A small binder faces a mixed chemical problem on this NRDE family protein from Imperialibacter. The site places greasy and aromatic side chains among charges and backbone polar groups, so covering the former risks cutting the latter off from water.

Target sequence: MCLITFAWKHHPNYQLILVANRDEFYERPTAPLGYWNDNPDILGGRDLKEGGTWMGMHRSGRMTAITNHRDLTNIKASAPSRGNLTKDFLAGTQSSPSFYEGVKGQLDLFNGFNLLTLENNELYYFNNIQKELLQVKPGIYGLSNAFLDTPWPKVQKAKRYFEVTLKKDHPSATEMIEWMGDGELAPDEQLPVTGVSADWEKQLSAMCIQTESYGTCCTTVITVDNNGRVEYTEKTYPKGNRKSGIITVQFPC

Starting binder, a 64-residue, three-helix miniprotein: MSEYMRQIVQDIIIDMDEKESKIFLAELQRAKARSEPGSPESKLLQDMIEMTQDYIETLRRAAQ

Structure prediction before any mutation:
């Protein structure tokens, strides 16, 4: 499960500012933010279980991110990994419309998802429920596990924090990481108690989730300035075998 | 369980394999054991346990 908030062609100094939380099983094998060994032009964290990713960038400036989309009517236990969609987009050169045309006949094979694709300074969105490719207009958006900009409590809360941050000329990744952790979090090496909370509904609905075995594993910030310069920051939380830390990678594109 | 919470739990478990699902199930069972019997939280945890158990059985059948 993932929470994304982003500003597309809204801030006067940036093409894109994106902040995201990855929720996952803590022991799921994951590579931290880095260039991929088998695809050295791809930058992102990596799901080592399935070989794909939940988000990433190519050195050319292609970017993608995926969230689960809830589909109560049809869970597919044998479905292909949705992280293959992000990997295939990053490894290829197709426009978002051409990529969509190539996969649209296969959308029903996947469990529900939302996909963001950035290429050639154009941002697109589609999901496998509505099956419609949309070019994203300038604005501030939230995305979790429903349609783009569905006003769930955690989406609305993230957007409120983001609007305050966006008033600064140069919003910092550190500030955005702090509020995406829901301002009430303990210091980086100490997260709220998990698995013993008396309010499981509240915990699982939060921007930053923490249970004994599942929760927010990292927070990512991507900025693309008006000259195409990228800053890609990932904070990893100290859960499971994960080492607490912040990684920042910068590149021109 | 509300429809909203059912969707969240489905999203959490759908990407788990059988081993991961059993670990999460054990966490839920421990949490339920610590909860007040008959409370709204105990009922939520029981629903989550049942969904996770059903999912584990689905994974087992798909592997056959």
């Amino acid at each position: 499960m993932c929470l994304i908030t982003f500003a597309w062609k809204h801030h006067p100094n940036y093409q894109l500012i994106l902040v995201a939380n990855r929720d996952e099983f803590y022991e799921r094998p994951t590579a931290p933010l880095g260039y991929w060994n088998d695809n050295p032009d791809i930058l992102g964290g990596r799901d080592l279980k399935e070989g794909g990713t939940w988000m990433g960038m190519h050195r050319s400036g292609r970017m993608t991110a995926i969230t689960n989309h809830r589909d109560l009517t049809n869970i597919k236990a044998s479905a292909p990994s949705r992280g293959n969609l992000t990997k295939d987009f990053l490894a290829g050169t197709q426009s978002s419309p051409s990529f969509y045309e190539g996969v649209k006949g296969q959308l029903d094979l996947f469990n529900g998802f939302n996909l963001l694709t950035l290429e050639n300074n154009e941002l697109y969105y589609f999901n496998n429920i509505q099956k419609e490719l949309l070019q994203v207009k300038p604005g501030i958006y939230g995305l979790s596990n429903a349609f783009l900009d569905t006003p769930w409590p955690k989406v609305q809360k993230a957007k409120r924090y983001f609007e305050v941050t966006l008033k600064k000329d140069h919003p910092s990744a550190t500030e955005m990481i702090e509020w995406m952790g829901d301002g009430e979090l303990a210091p980086d090496e100490q997260l709220p108690v998990t698995g013993v909370s008396a309010d499981w509904e509240k915990q699982l609905s939060a921007m930053c989730i923490q249970t004994e075995s599942y929760g927010t594993c990292c927070t990512t910030v991507i900025t693309v300035d008006n000259n195409g310069r990228v800053e890609y920051t990932e904070k990893t939380y100290p859960k499971g075998n994960r080492k607490s830390g912040i990684i920042t990678v910068q590149f021109p594109c | 369980m509300s429809e909203y919470m059912r969707q969240i739990v489905q999203d959490i478990i759908i990407d788990m394999d059988e081993k991961e699902s059993k670990i999460f199930l054990a966490e839920l069972q421990r949490a339920k054991a610590r909860s007040e019997p008959g409370s709204p939280e105990s009922k939520l945890l029981q629903d989550m346990i049942e969904m996770t158990q059903d999912y584990i059985e689905t994974l087992r059948r798909a592997a056959q």

The structures and the effect of each mutation are inferred from computer predictions, not measured. Mutations are always in the binder.

In the starting binder, Lys19 in helix 2 has no steady target contact, while Glu41 in helix 3 rests on target Ala198 and Trp200 and hydrogen-bonds to the Asp199 backbone. After Lys19→Tyr and Glu41→Asn, does the binder bind more or less avidly?

Prediction: More avidly, it seems. Asn41 hydrogen-bonds to the backbone of target Ala198 and Trp200, and Tyr19 grazes target Glu27. A neutral amide may suit this acidic stretch better, though either mutation could be responsible. Both enter the running best.

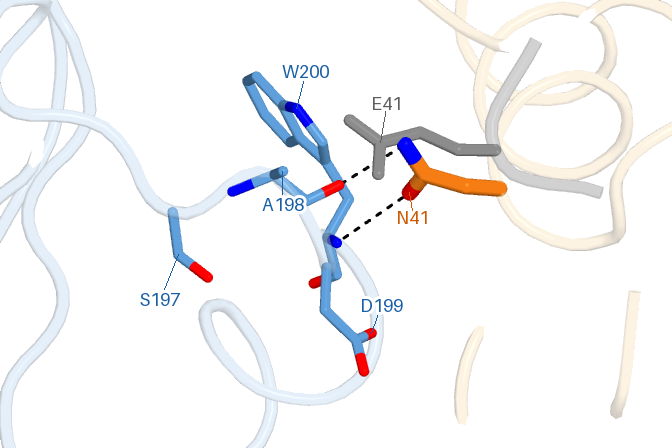
Glu41→Asn beside target Ala198, Asp199 and Trp200, with the old side chain gray, the new one orange and target residues blue. Dashes in these pictures mark polar contacts in a single prediction; the text follows the consensus of the predictions, so the two can differ.

Neither Arg34 in helix 2 nor Thr52 in helix 3 touches the target steadily. Would Arg34→Glu with Thr52→Val hurt how the binder sticks?

Prediction: No, likely no real effect. The replacements also make no lasting contact, which probably explains the indifference. Neither is kept.

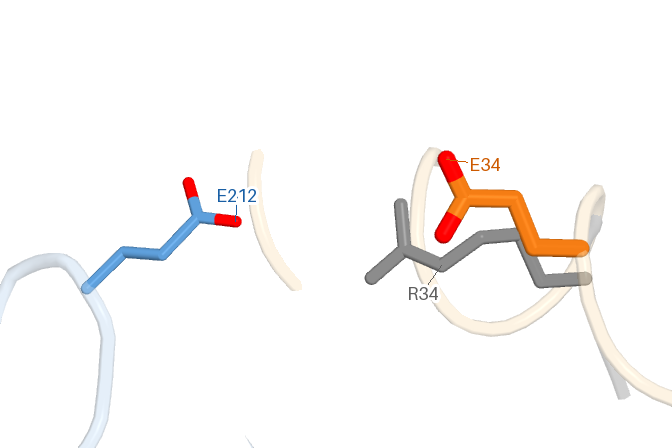
Arg34→Glu with target Glu212.

In helix 1, Val9 brushes target Leu204 and Gln10 lies against target Leu72. Is Val9→Thr with Gln10→Glu expected to enhance or reduce affinity?

Prediction: Neither. Thr9 gives up a marginal contact, and Glu10, shaped much like glutamine, still meets Leu72. The running best stands.

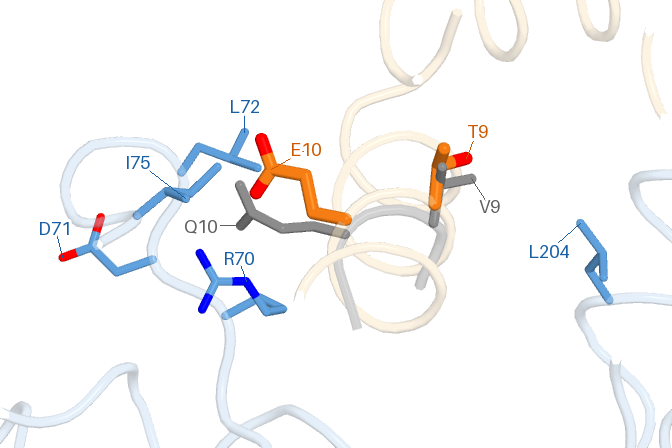
Val9→Thr and Gln10→Glu near target Arg70, Leu72 and Leu204.

Also in helix 1, Met5 covers target Glu201 and Leu204, and Gln7 touches target Leu72. Relative to the running best, is the Met5→Arg, Gln7→Glu design a tighter or looser binder?

Prediction: Much looser, so it is dropped. Glu7 gains a salt bridge with target Arg70, but Arg5 and the binder's Ile12 both lose Leu204. Disturbed hydrophobic packing may outweigh the new charge pair.

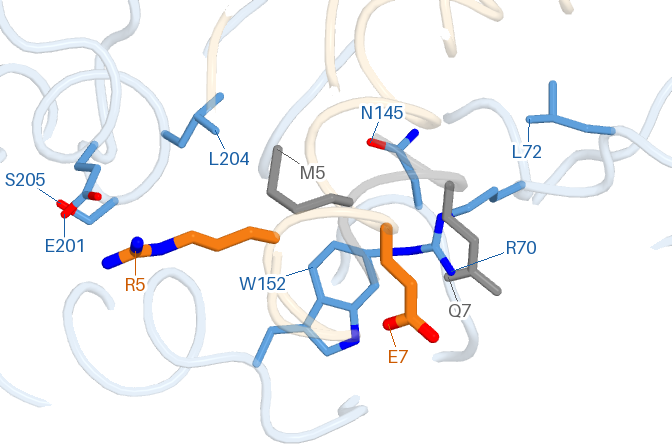
Met5→Arg and Gln7→Glu with target Arg70, Trp152, Glu201 and Leu204.

Ile23 in helix 2 sits against target Phe25, while Thr52 has no steady partner. Does Ile23→Val with Thr52→Val sacrifice binding strength?

Prediction: No, strength improves, and both mutations join the running best. Val23 still meets Phe25, and Val52 stays out of contact. The binder's Tyr19 now hydrogen-bonds to target Glu27, though its Glu20 loses a salt bridge to target Arg28. Since Thr52→Val appeared earlier in a neutral pair, the smaller residue at 23 may be letting the helix settle, but it is never tested alone.

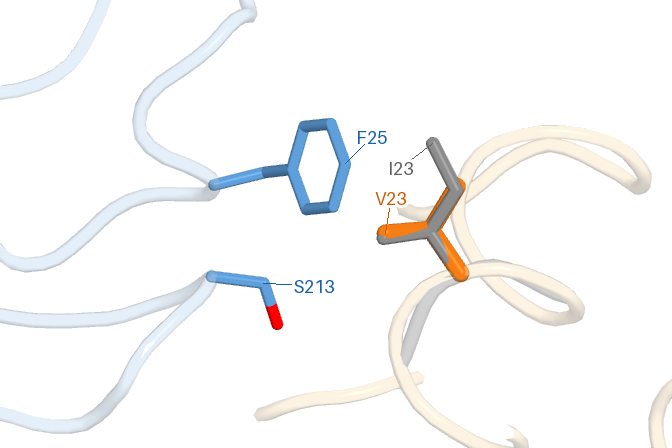
Ile23→Val beside target Phe25 and Ser213.

Glu20 in helix 2 touches target Phe25 and pairs with target Lys49; Met48 in helix 3 spans target Trp200 and Leu204. Suppose Glu20→Ile and Met48→Ala were present. Would the binder become poorer?

Prediction: Yes, far poorer. Ile20 keeps Phe25 but cannot form a salt bridge, and Ala48 reaches neither hydrophobic partner. Either loss could matter, and both mutations are discarded.

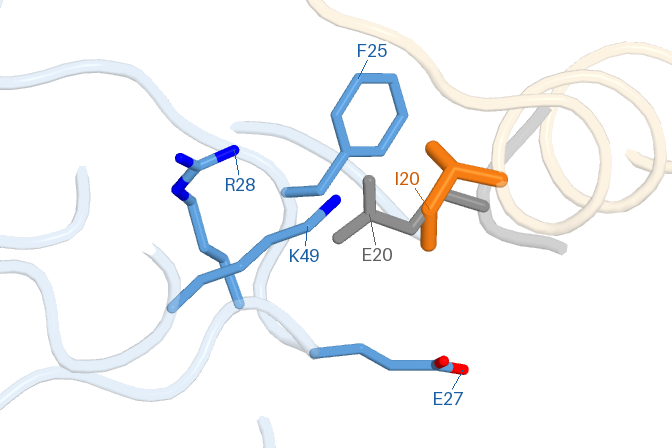
Glu20→Ile among target Phe25, Arg28 and Lys49.

Asp17, in the loop after helix 1, forms a salt bridge with target Lys49, and Tyr19 hydrogen-bonds to target Glu27. After Asp17→Glu and Tyr19→Lys, is binding more or less avid?

Prediction: Far less avid, so neither is kept. Glu17 retains the salt bridge, but Lys19 finds no steady partner, and the binder's Asp15 loses a backbone hydrogen bond with target Arg28. The missing tyrosine or a loop displaced by the longer acid could be to blame.

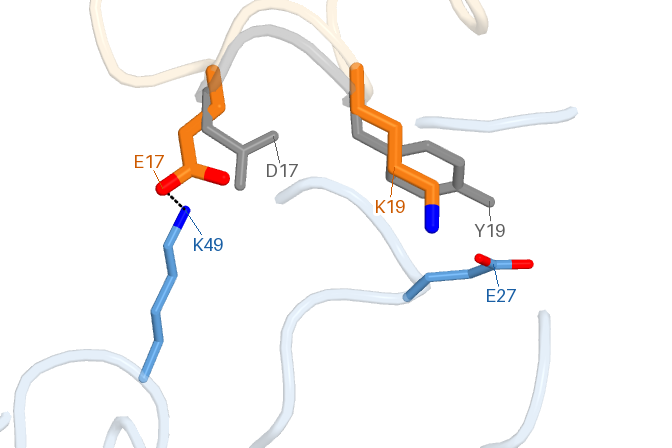
Asp17→Glu and Tyr19→Lys with target Glu27 and Lys49.

Tyr4 in helix 1 leans on target Trp152, and Asn41 bonds to the backbone of target Ala198 and Trp200. Would Tyr4→Phe with Asn41→Asp hurt binding?

Prediction: No, probably little changes. Phe4 keeps Trp152 and adds target Pro153 and Ser205, suggesting that the hydroxyl is dispensable. Asp41 holds the Trp200 backbone bond but brings its charge near target Asp199. Small gains and losses may cancel, and the running best stays.

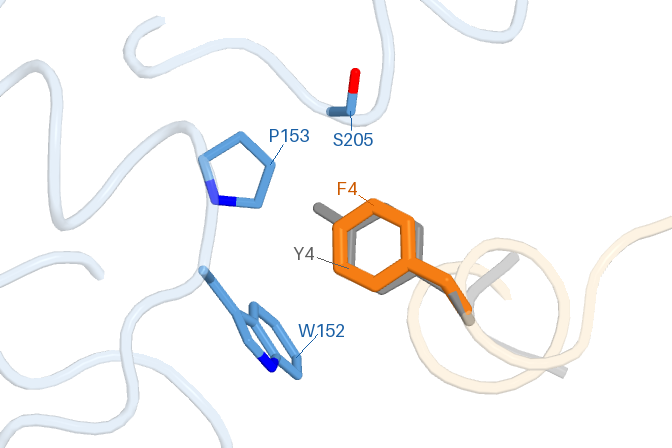
Tyr4→Phe against target Trp152, Pro153 and Ser205.

In the first loop, Met16 rests on target Tyr214 and Asp17 pairs with target Lys49. Is Met16→Glu with Asp17→Glu expected to enhance or reduce affinity?

Prediction: To reduce it sharply, and the design is set aside. Glu16 leaves Tyr214 for target Phe25 and a salt bridge with Arg28, but lands near target Glu24, a like charge. Glu17 again keeps Lys49. Both designs containing Glu17 fare badly, so it remains a suspect alongside the lost methionine.

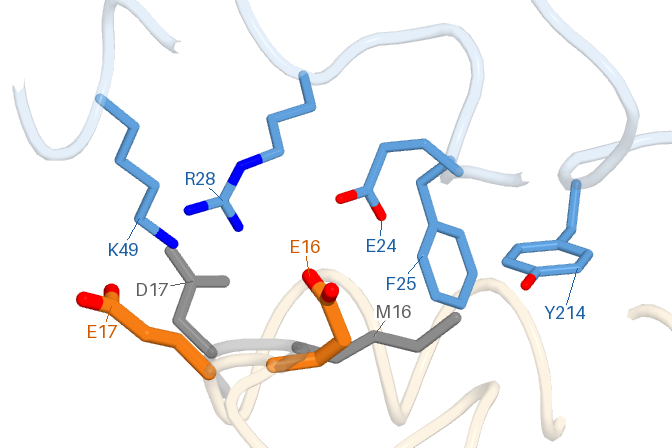
Met16→Glu and Asp17→Glu with target Glu24, Arg28, Lys49 and Tyr214.

Arg30 in helix 2 forms a salt bridge with target Glu212, and Leu59 in helix 3 just reaches target Ala77. Is the Arg30→Leu, Leu59→His design tighter or looser than the running best?

Prediction: Neither; affinity is about level, and it is not adopted. His59 settles against Ala77, while Leu30 loses contact. The bridge from binder Glu20 to target Lys49 also disappears, so neither charge pair appears essential.

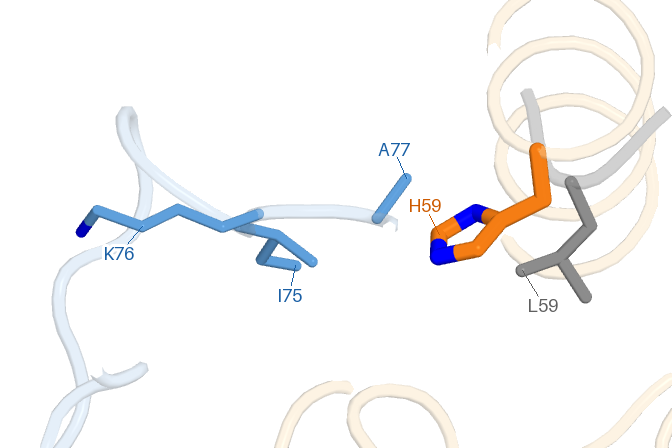
Leu59→His near target Ile75, Lys76 and Ala77.

Ile8 in helix 1 fits against target Met1 and Leu204, while Glu20 contacts target Phe25 and Lys49. Does Ile8→Ala with Glu20→Gln sacrifice binding strength?

Prediction: Yes, a great deal, so both are rejected. Ala8 keeps Leu204 but loses Met1, and Gln20 keeps Phe25 without the salt bridge. That bridge just proved expendable in another model, making lost bulk at 8 a plausible cause, although both designs replacing Glu20 do poorly.

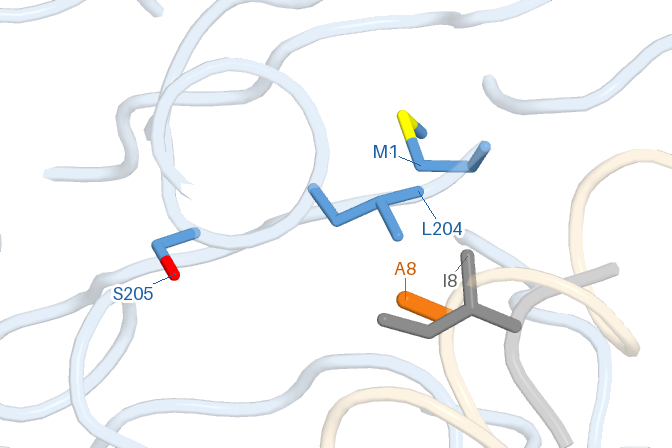
Ile8→Ala with target Met1, Leu204 and Ser205.

In helix 3, Asn41 bonds to the target backbone at Ala198 and Trp200, and Met48 covers target Trp200 and Leu204. With Asn41→Val and Met48→Phe, would the binder become poorer?

Prediction: Yes, much poorer, and neither is retained. Val41, whose side chain cannot hydrogen-bond, only skims target Ser197. Phe48 keeps Leu204 but loses Trp200, perhaps because a rigid ring cannot adapt as methionine does. Their separate costs are unknown.

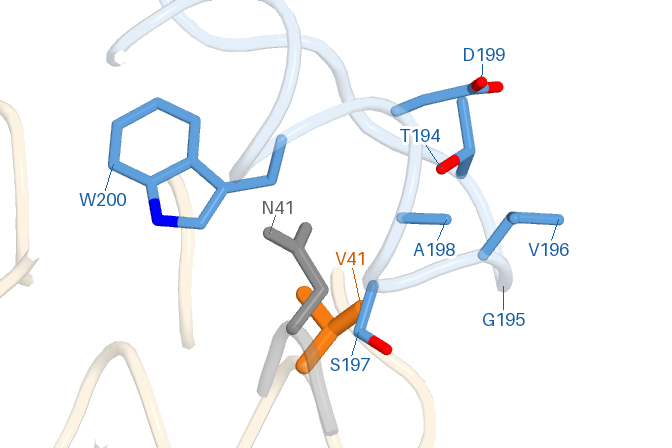
Asn41→Val beside target Ser197, Ala198, Asp199 and Trp200.

Ile14 in helix 1 touches target Ile75 and Asn111, and Tyr55 in helix 3 also meets Ile75. After Ile14→Met and Tyr55→Phe, is binding more or less avid?

Prediction: Apparently neither. Both replacements preserve these contacts, probably because they offer similar nonpolar surfaces. Met14 also reaches target Asn68 and Arg82, without evident benefit. The running best is unchanged.

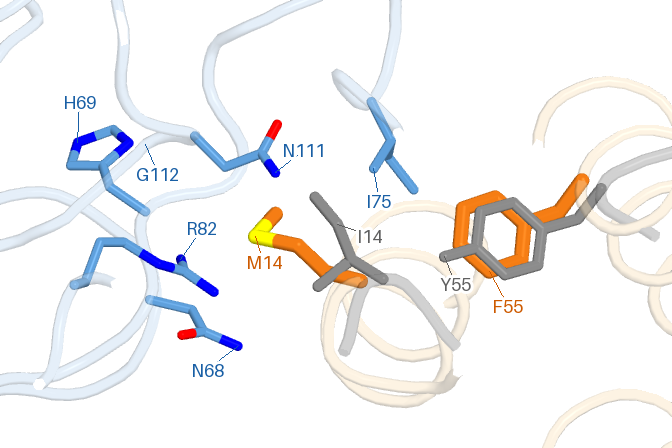
Ile14→Met and Tyr55→Phe with target Asn68, Ile75, Arg82 and Asn111.

Ile12 in helix 1 nestles against target Leu204 and Tyr214, and Arg30 pairs with target Glu212. Would Ile12→Tyr with Arg30→Leu hurt how the binder sticks?

Prediction: Yes, badly, and the design is dropped. The model cannot place the binder reliably, so there are no new contacts to read. Leu30 was tolerated earlier, which points toward tyrosine being too large for position 12.

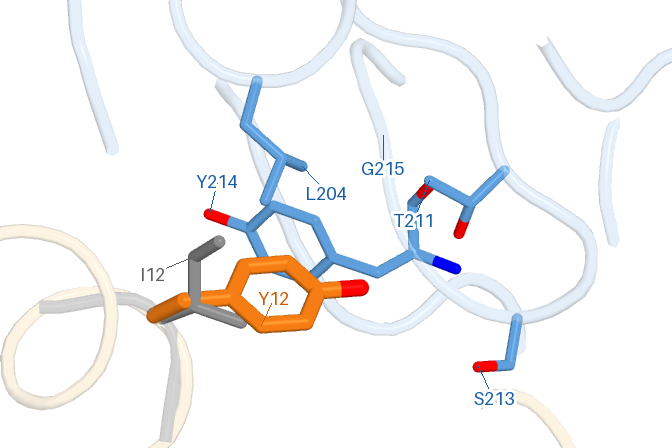
Ile12→Tyr, overlaid on the earlier design's pose, with target Leu204, Thr211 and Tyr214.

The binder's Glu27 in helix 2 lies against target Trp200 and hydrogen-bonds to Thr211, Ser213 and the backbone of Glu212 and Ser213. Arg34 now pairs with target Glu212. Is Glu27→His with Arg34→His expected to enhance or reduce affinity?

Prediction: To reduce it greatly, so neither is kept. His27 stays in place but loses the hydrogen bonds, and His34 makes no steady contact. Position 34 tolerated an earlier change, so the carboxylate at 27 is the likelier loss, despite its closeness to the like-charged Glu212.

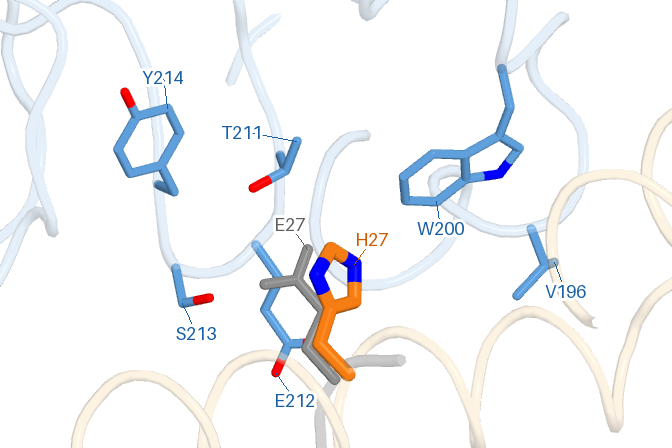
Glu27→His with target Trp200, Thr211, Glu212 and Ser213.

The best design overall carries Lys19→Tyr, Ile23→Val, Glu41→Asn and Thr52→Val. It is predicted to bind far better than the start, with a confidently modelled interface.

Final sequence: MSEYMRQIVQDIIIDMDEYESKVFLAELQRAKARSEPGSPNSKLLQDMIEMVQDYIETLRRAAQ

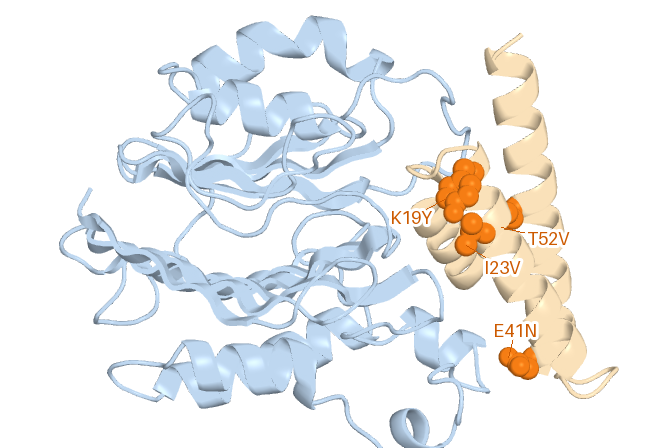
The final complex, with the target pale blue, the binder pale orange and side chains that differ from the start as orange spheres.

For this target, the predictions favor well-fitted hydrophobic side chains around its Trp200, Leu204 and Tyr214, supplied by binder Met5, Ile8, Ile12, Met16, Leu28, Leu44, Leu45 and Met48. They also favor an aromatic ring at binder position 4 against target Trp152, valine at 23 against Phe25, and tyrosine at 19 bonding to target Glu27.

The favored polar anchors are binder Glu27 against the target's Thr211 to Ser213 loop and a short hydrogen-bonding residue at 41. Binder Asp11 and Asp15, never varied, bond to target Asn68 and respectively engage Asn145 and Arg82, while Asp17 and Glu20 face Lys49 and are safest retained. Binder positions 9, 10, 14, 30, 55 and 59 appear more forgiving.

With the caution that every mutation came in a pair, the predictions argue against charge at binder positions 5 or 16, alanine at 8 or 48, large rings at 12 or 48, and giving up the hydrogen bonds at 27 or 41.